Tuning a helical minibinder against an archaeal NUDIX protein

The target was a NUDIX domain-containing protein from Archaea, or possibly one domain of it: MSAGEGSLSIKENKRISFIFVGIAEKEEEFLLVRRAEEVLRSAHNKWELPGGKLKFGETPEETVEREFLEETGYQVEAMKLLPRPFVHTWRYPTVLQHTVLLCYRCKLMKTKPVRQAVDERVNEVRWVSRTELKNIELLPGVRYFICLASNFKDRD

The starting binder had 66 residues: MGYFDDYTVEELEQVKQRVLRENEESKEEYLRQKSGEELEEARQEFAEDREAIEEGFNLAIEELRQ

In silico complex, binder last:
């Protein structure tokens, strides 16, 4: 079923993706990662929340927990999905990716990393204060989720 | 059937329902913290959010069927 020029909604140059990220907070700082991106220059060297694409065989929580450990070395438990998604469209050279981002509030299980981060795509891991967030470049959605989490805390 | 096909439509549907349930629970908790116009505006915004999540999953599931 090829309907016409510009492709069908999800088949040709379009892809649907779900990204699950997590917010871990310690002493009023948030754990962020800075990712190397060789293909999409607009995303290169920008800070993002740890997380990744929904993966075959995992729940969203398991995806966040695994990605957090791989990217940062910290062990977290994904506790509560934040009440709003963030939707963003990325234009790669051959693919238009429609991404639905969902964010979990995470509980930090240890105050220190339990191992070294092992994800080659991550250049840096850093605890970032709210004041410092204004001075670094963030991927779309990062500031949105941090703000959302701040407006939706302390009921536990 | 196969390894990749074993992430079946049914399994992705289960993830979809899990996420929608969690979203609804979080939405209800958030809304309990609001009142007046702020509550009404949040309710309207959240309806759109659910639709976006559902549509994303439905498109992904259709892709698996092909």
């Amino acid at each position: 079923m090829s309907a016409g020029e510009g492709s069908l909604s999800i088949k040709e140059n379009k892809r649907i993706s779900f990204i699950f990220v997590g917010i871990a907070e310690k002493e009023e700082e948030f754990l962020l990662v800075r990712r190397a991106e060789e293909v999409l220059r607009s995303a290169h060297n920008k800070w993002e929340l740890p997380g990744g694409k929904l993966k075959f065989g995992e729940t969203p929580e398991e995806t966040v927990e695994r990605e957090f450990l791989e990217e940062t070395g910290y062990q977290v438990e994904a506790m509560k999905l934040l009440p709003r998604p963030f939707v963003h469209t990325w234009r790669y050279p051959t693919v238009l990716q429609h991404t639905v981002l969902l964010c979990y509030r995470c509980k930090l299980m240890k105050t220190k990393p339990v191992r070294q981060a092992v994800d080659e795509r991550v250049n840096e891991v850093r605890w970032v204060s709210r004041t410092e967030l204004k001075n670094i470049e963030l991927l779309p959605g990062v500031r949105y989720f941090i703000c959302l989490a701040s407006n939706f805390k302390d009921r536990d | 059937m196969g390894y990749f096909d074993d992430y079946t439509v049914e399994e992705l549907e289960q993830v979809k329902q899990r996420v929608l349930r969690e979203n609804e629970e979080s939405k209800e908790e958030y809304l309990r913290q609001k009142s007046g116009e702020e509550l009404e505006e949040a309710r309207q915004e959240f309806a759109e959010d659910r639709e976006a999540i559902e549509e994303g999953f439905n498109l992904a599931i259709e892709e698996l069927r092909q």

The site ran across the target's strands and adjoining loops. Target Phe18, Phe20, Leu54, Pro83, Pro85 and Leu102 offered nonpolar surface, with charges nearby at Glu61, Lys80 and Arg84. The binder's opening loop rested on target Phe56, its first helix stretched from target Leu54 to Phe152, and its second helix ran back from target Arg84 to Phe18.

All structures and binding effects here were predicted by a model, not observed in experiments. Each variant was built on, and compared with, the best design up to that point, called the current lead.

1. E45Q reduced predicted binding. Binder Glu45, in the second helix, had lain against target Arg84 and formed a salt bridge with it. Glutamine has nearly the same shape but no charge, which suggested that the attraction to arginine mattered. The variant could not be placed reliably on the target and was dropped.

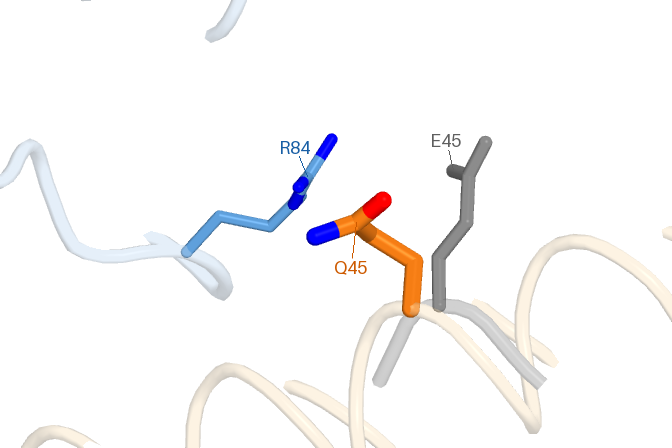
The E45Q swap beside target Arg84, with the old side chain gray, the new one orange and the target residue blue. Here and below, any dashes link polar atoms that lie close in one sampled model; the text goes by what most predictions agree on, which may be fewer bonds.

2. D6G/R18H/K34E came out far behind in the prediction. Binder Asp6 had touched target Phe56, while binder Arg18 had rested on target Thr59 and paired with Glu61; binder Lys34 only grazed target Asn151. A shorter, mostly neutral histidine would probably lose the salt bridge, but with three swaps and no dependable pose, the cause remained open.

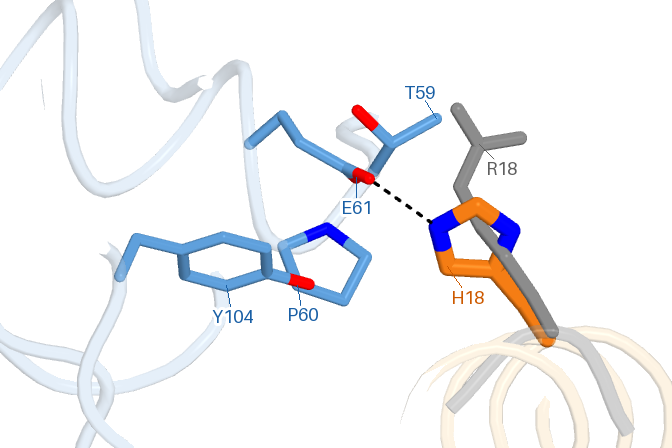
The R18H swap with target Thr59, Pro60, Glu61 and Tyr104.

3. Y30L was predicted to destabilize the complex greatly. Binder Tyr30, late in the first helix, had packed against target Pro83 and Phe152. A flat aromatic ring suits both proline and phenylalanine, and the shorter, branched leucine probably could not span them. The variant's position on the target was uncertain.

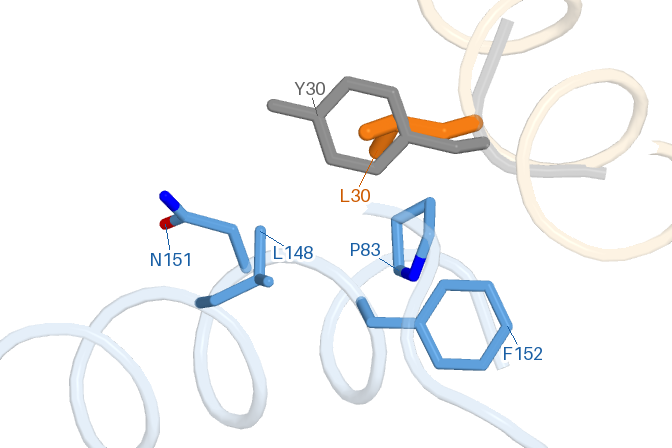
The Y30L swap with target Pro83, Leu148, Asn151 and Phe152.

4. For S26I/F46L/I53V, the predicted effect was strongly negative. Binder Ser26 had hydrogen-bonded to the backbone of target Leu81, which an isoleucine side chain cannot do. In the second helix, binder Phe46 had covered target Pro83 and Arg84, and binder Ile53 had met target Pro85 and Leu102; both became smaller. No trustworthy arrangement emerged, and the three effects could not be separated.

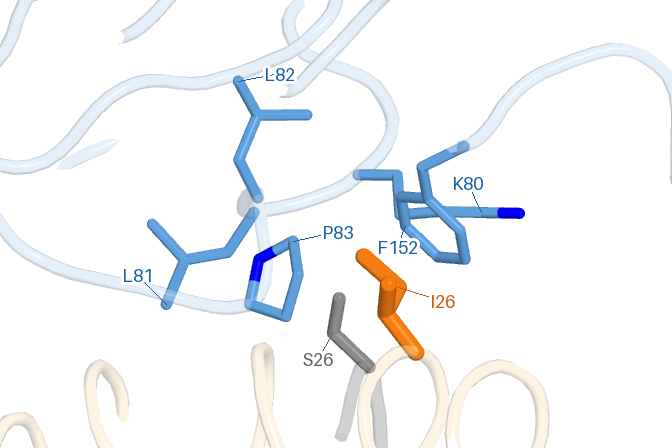
The S26I swap, overlaid on the earlier design's pose, with target Lys80, Leu81, Leu82, Pro83 and Phe152.

5. F57Y sharply reduced predicted binding. Binder Phe57, in the second helix, had sat against target Phe18. Tyrosine adds only a hydroxyl, yet the binder no longer docked convincingly. Plausibly, this nonpolar patch had no room or hydrogen-bonding partner for the extra group.

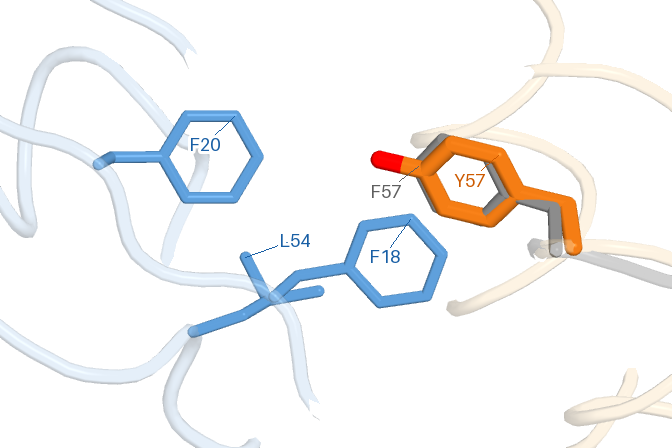
The F57Y swap, overlaid on the earlier design's pose, with target Phe18, Phe20 and Leu54.

6. E22Q came out far ahead in the prediction. Binder Glu22, midway along the first helix, had packed against target Leu81 and Tyr104 and hydrogen-bonded to the latter, but its negative charge lay close to target Glu61. Glutamine kept those contacts and added a hydrogen bond to Glu61, apparently turning a repulsion into an attraction without changing shape. Binder Ser26 also gained contact with target Phe152. This variant became the current lead.

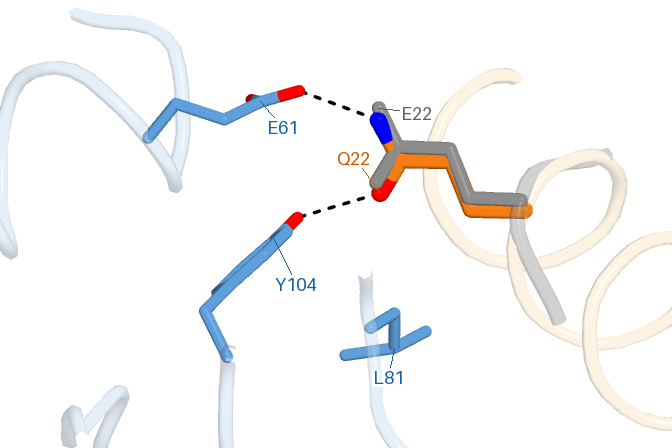
The E22Q swap with target Glu61, Leu81 and Tyr104.

7. E45Y was far inferior by the score. The swap removed binder Glu45's salt bridge to target Arg84 and left the binding mode unresolved. Both uncharged replacements had now fared worse, consistent with a need for the acid, and tyrosine's bulk may have added a further cost.

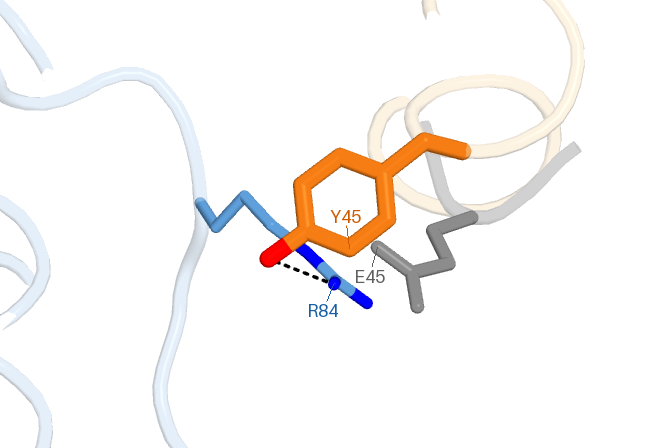
The E45Y swap beside target Arg84.

8. Q22E/F46Y/G56A had a negative predicted effect. Binder Glu22 again faced the like charge of target Glu61. Binder Tyr46 lost its predecessor's hold on target Pro83 and Arg84, whereas binder Ala56 packed against target Phe18, which glycine had only brushed. Contacts with target Lys55, Phe152 and Arg155 were lost elsewhere. Given variant 6, the restored charge was a likely contributor.

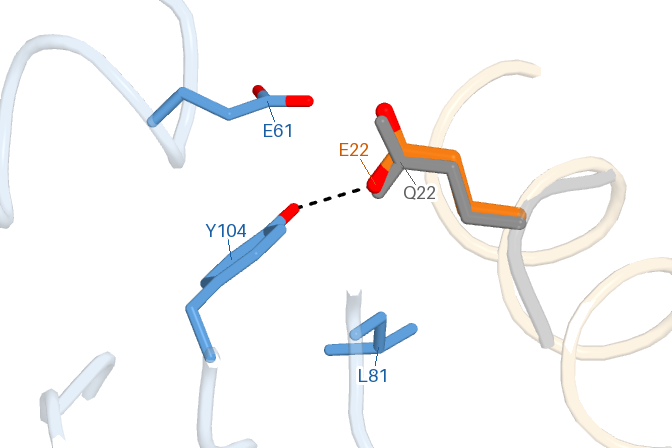
The Q22E swap with target Glu61, Leu81 and Tyr104.

9. K34L was predicted to destabilize the complex. In the current lead, binder Lys34, in the loop between the helices, hydrogen-bonded to the backbone of target Asn151. Leucine has no side-chain donor and made no lasting contact. Binder Gln33 also lost its packing on target Phe152 and its bond to the Lys153 backbone, suggesting that the two binder neighbors steadied this end together.

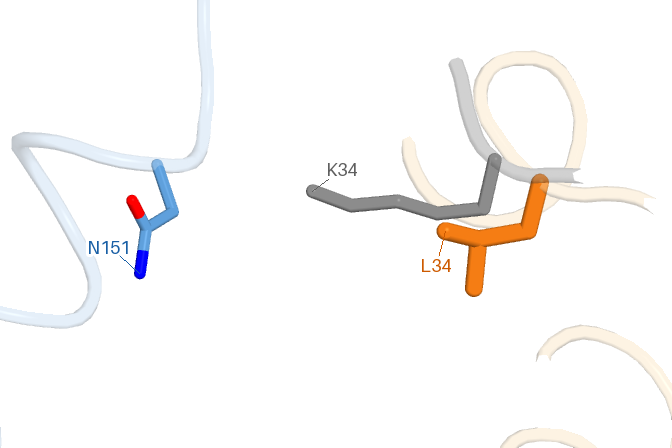
The K34L swap beside target Asn151.

10. F4M left predicted binding essentially unchanged. Binder Phe4, in the opening loop, had leaned on target Phe18, and methionine did likewise. A flexible nonpolar chain seemed to serve as well as a ring, and the current lead kept Phe4.

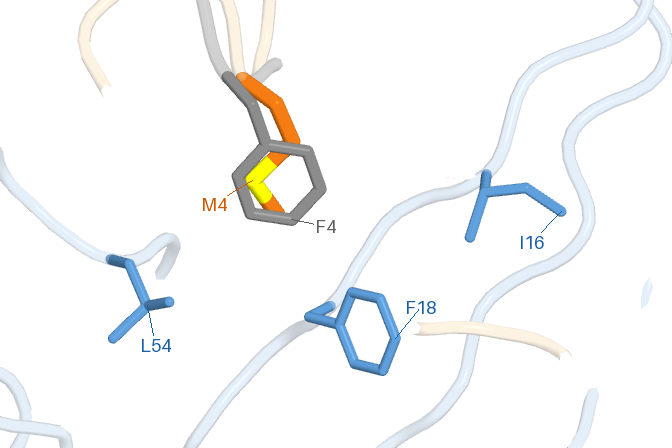
The F4M swap with target Ile16, Phe18 and Leu54.

11. E11M/R32M/Q33P came out behind in the prediction. Binder Met11 kept contact with target Phe56 and added Leu54, while replacing binder Arg32 removed a like charge near target Arg155. However, binder Pro33 lost glutamine's contacts with target Phe152 and Lys153, and backbone hydrogen bonds to target Lys55 and Asn151 disappeared. Proline may have distorted the end of the first helix, although its effect was not isolated.

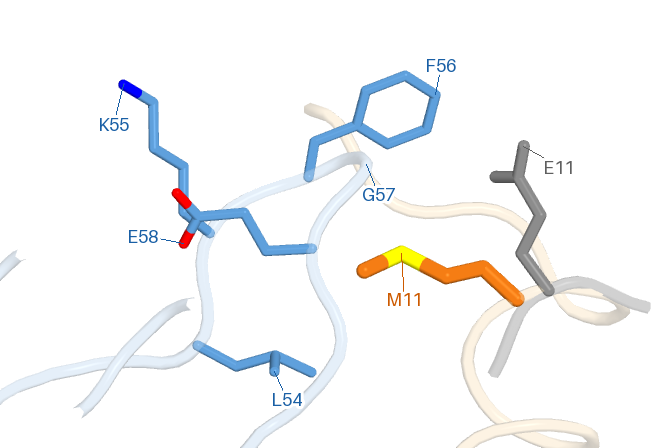
The E11M swap with target Leu54, Lys55, Phe56, Gly57 and Glu58.

12. A52I improved predicted binding. Binder Ala52, in the second helix, had only skimmed target Val87 and Val100, and isoleucine made similarly faint contact with Pro85 and Val87. Binder Tyr7 meanwhile stopped packing against target Lys55. A larger nonpolar side chain might suit these surroundings, but the contacts did not explain the gain. The current lead now carried E22Q/A52I.

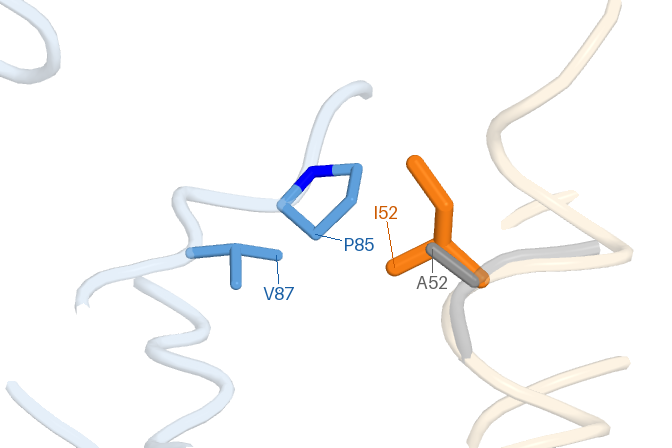
The A52I swap with target Pro85 and Val87.

13. With I53M, predicted binding was reduced. Binder Ile53 had touched both target Pro85 and Leu102, whereas methionine retained only Pro85. More distant contacts with target Arg15, Phe152 and Lys153 were also lost. Since both side chains are nonpolar, isoleucine's branched shape probably fitted this spot better.

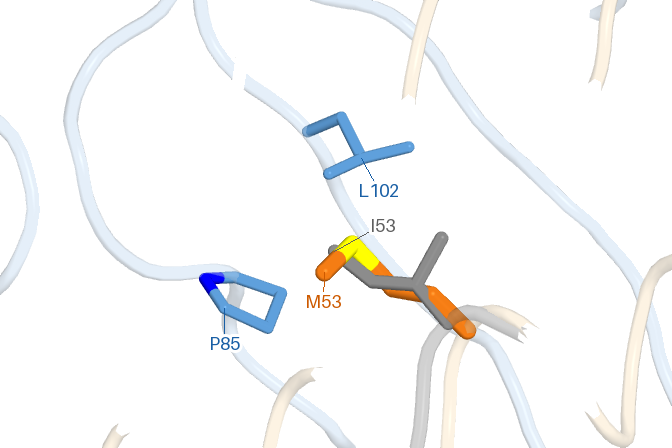
The I53M swap with target Pro85 and Leu102.

14. R18N/E29M/F57L was predicted to destabilize the complex severely. The swaps removed the salt bridges from binder Arg18 to target Glu61 and from binder Glu29 to target Lys80, along with the binder Phe57 ring that had met target Phe18. Any of these losses could have contributed, and the modelled placement was too uncertain to say more.

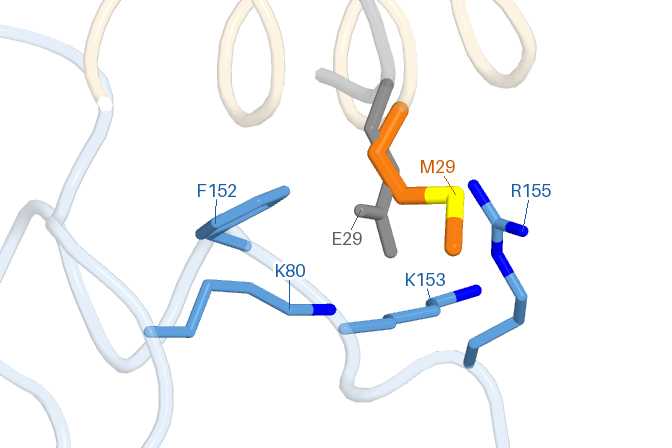
The E29M swap, overlaid on the earlier design's pose, with target Lys80, Phe152, Lys153 and Arg155.

15. Q33K fell far behind in the prediction. Binder Gln33 had nestled against target Phe152 and Lys153 and hydrogen-bonded to the Lys153 backbone. Lysine instead formed a salt bridge with target Asp154, while binder Tyr30 lost target Pro83 and binder Lys34 lost its bond to target Asn151. The new charge pair apparently could not repay the lost packing and hydrogen bonds.

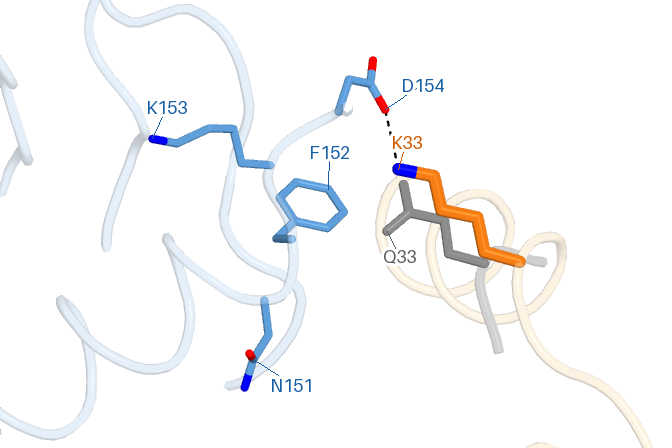
The Q33K swap with target Asn151, Phe152, Lys153 and Asp154.

16. The predicted effect of F46Y was roughly neutral. Binder Phe46 had packed against target Pro83 and Arg84, but tyrosine held neither steadily. Elsewhere, binder Lys27 gained a hydrogen bond to the target Pro83 backbone while approaching the like charge of Arg84. Binder Tyr7 regained target Lys55, and binder Phe4 lost target Phe18. These shifts may have cancelled out, and Phe46 was retained.

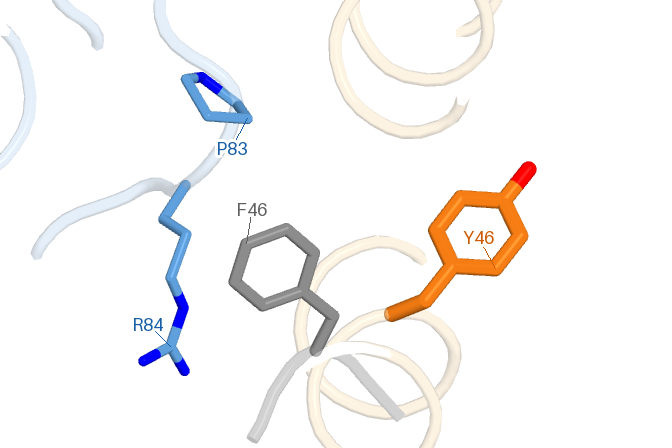
The F46Y swap with target Pro83 and Arg84.

17. V19A greatly reduced predicted binding. Binder Val19, in the first helix, had pressed against target Phe20. Trimming it to alanine probably left a gap in the nonpolar heart of the interface, although no reliable bound structure was obtained to show this.

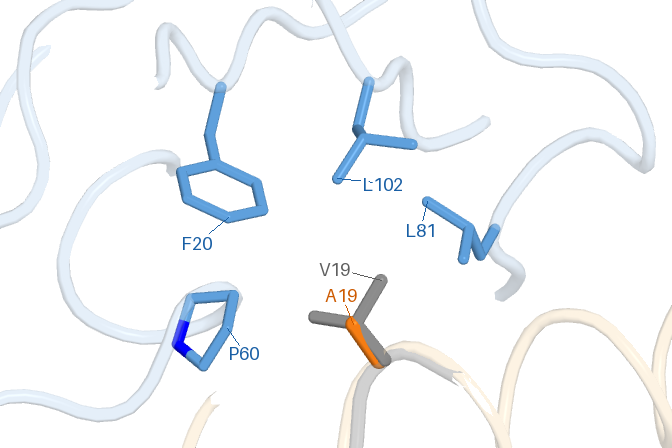
The V19A swap with target Phe20, Pro60, Leu81 and Leu102.

18. V9A came out about level in the prediction and was not adopted. Neither valine nor alanine at this position, early in the binder's first helix, made persistent contact with the target. The same chemical change as in variant 17 was presumably tolerated because it removed no interface packing.

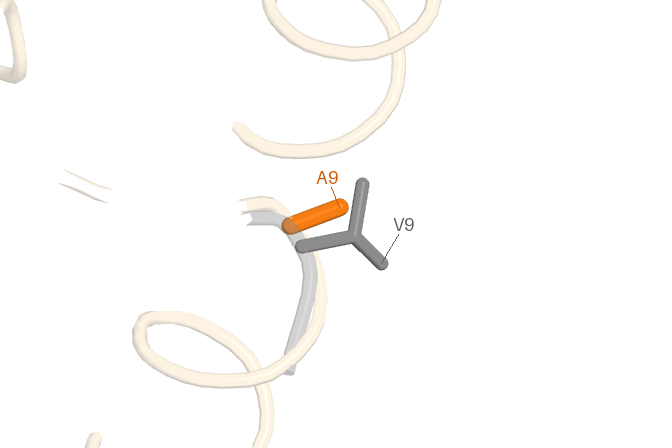
The V9A swap, with no target residue close enough to be drawn.

19. Y3M/Y7F/N23H was predicted to stabilize the complex. Binder Met3 kept contact with target Arg15 and Lys53 but gave up Ser17 and a hydrogen bond to the Phe18 backbone. Binder Phe7 stayed on target Leu54 and Phe56 and exchanged a hydrogen bond to the Lys55 backbone for packing against that residue. Binder His23 preserved asparagine's bond to the target Pro83 backbone. The contacts gave no clear reason for the gain, and no single swap could be credited. All three were carried forward.

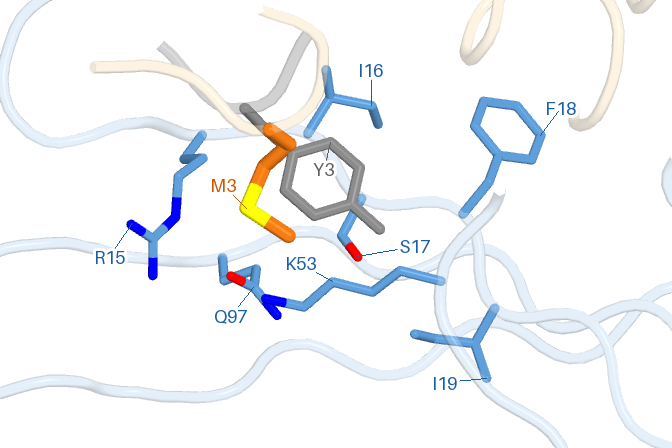
The Y3M swap with target Arg15, Ile16, Ser17, Phe18, Ile19, Lys53 and Gln97.

The best design overall carried Y3M/Y7F/E22Q/N23H/A52I, had a confidently modelled interface and came out far ahead of the start in the prediction: MGMFDDFTVEELEQVKQRVLRQHEESKEEYLRQKSGEELEEARQEFAEDREIIEEGFNLAIEELRQ

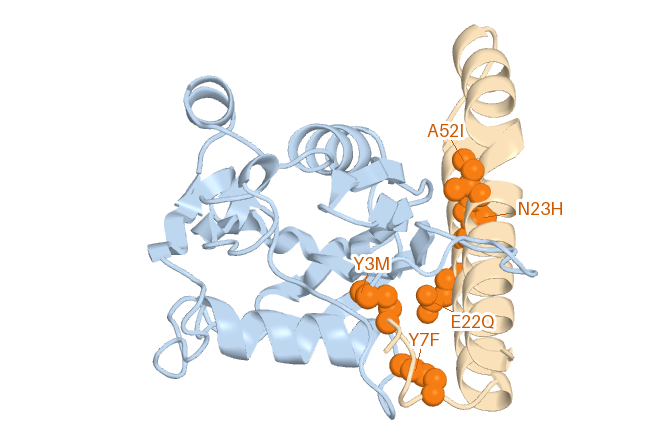
The whole final complex, with the target pale blue, the binder pale orange and the side chains that differ from the start as orange spheres.

Against this target, the predictions favored a closely fitted nonpolar core: binder Val19 on target Phe20, binder Tyr30 on target Pro83 and Phe152, binder Ile53 on target Pro85 and Leu102, and binder Phe57 on target Phe18. Isoleucine was preferred to alanine at binder position 52, for unclear reasons. The binder's opening loop was more forgiving, accepting methionine at 3 or 4 and phenylalanine at 7.

Around that core, the predictions favored matched polar partners. The clearest gain came from a neutral amide at binder position 22, able to bond with target Glu61 and Tyr104. Binder Gln33 and Lys34 suited the backbone of target Lys153 and Asn151, respectively. Glutamate was preferred at binder position 45, although in the final model it met target Arg84 through a backbone hydrogen bond, with binder Asp49 supplying the salt bridge. Binder Arg18 and Glu29 kept their charge pairs with target Glu61 and Lys80, but were never tested alone.

The changes to avoid, by these predictions, were an acid at binder position 22, smaller side chains at 19 or 30, methionine at 53, a hydroxyl on the ring at 57, and giving up the backbone hydrogen bonds made by 33 and 34, even in exchange for a new salt bridge.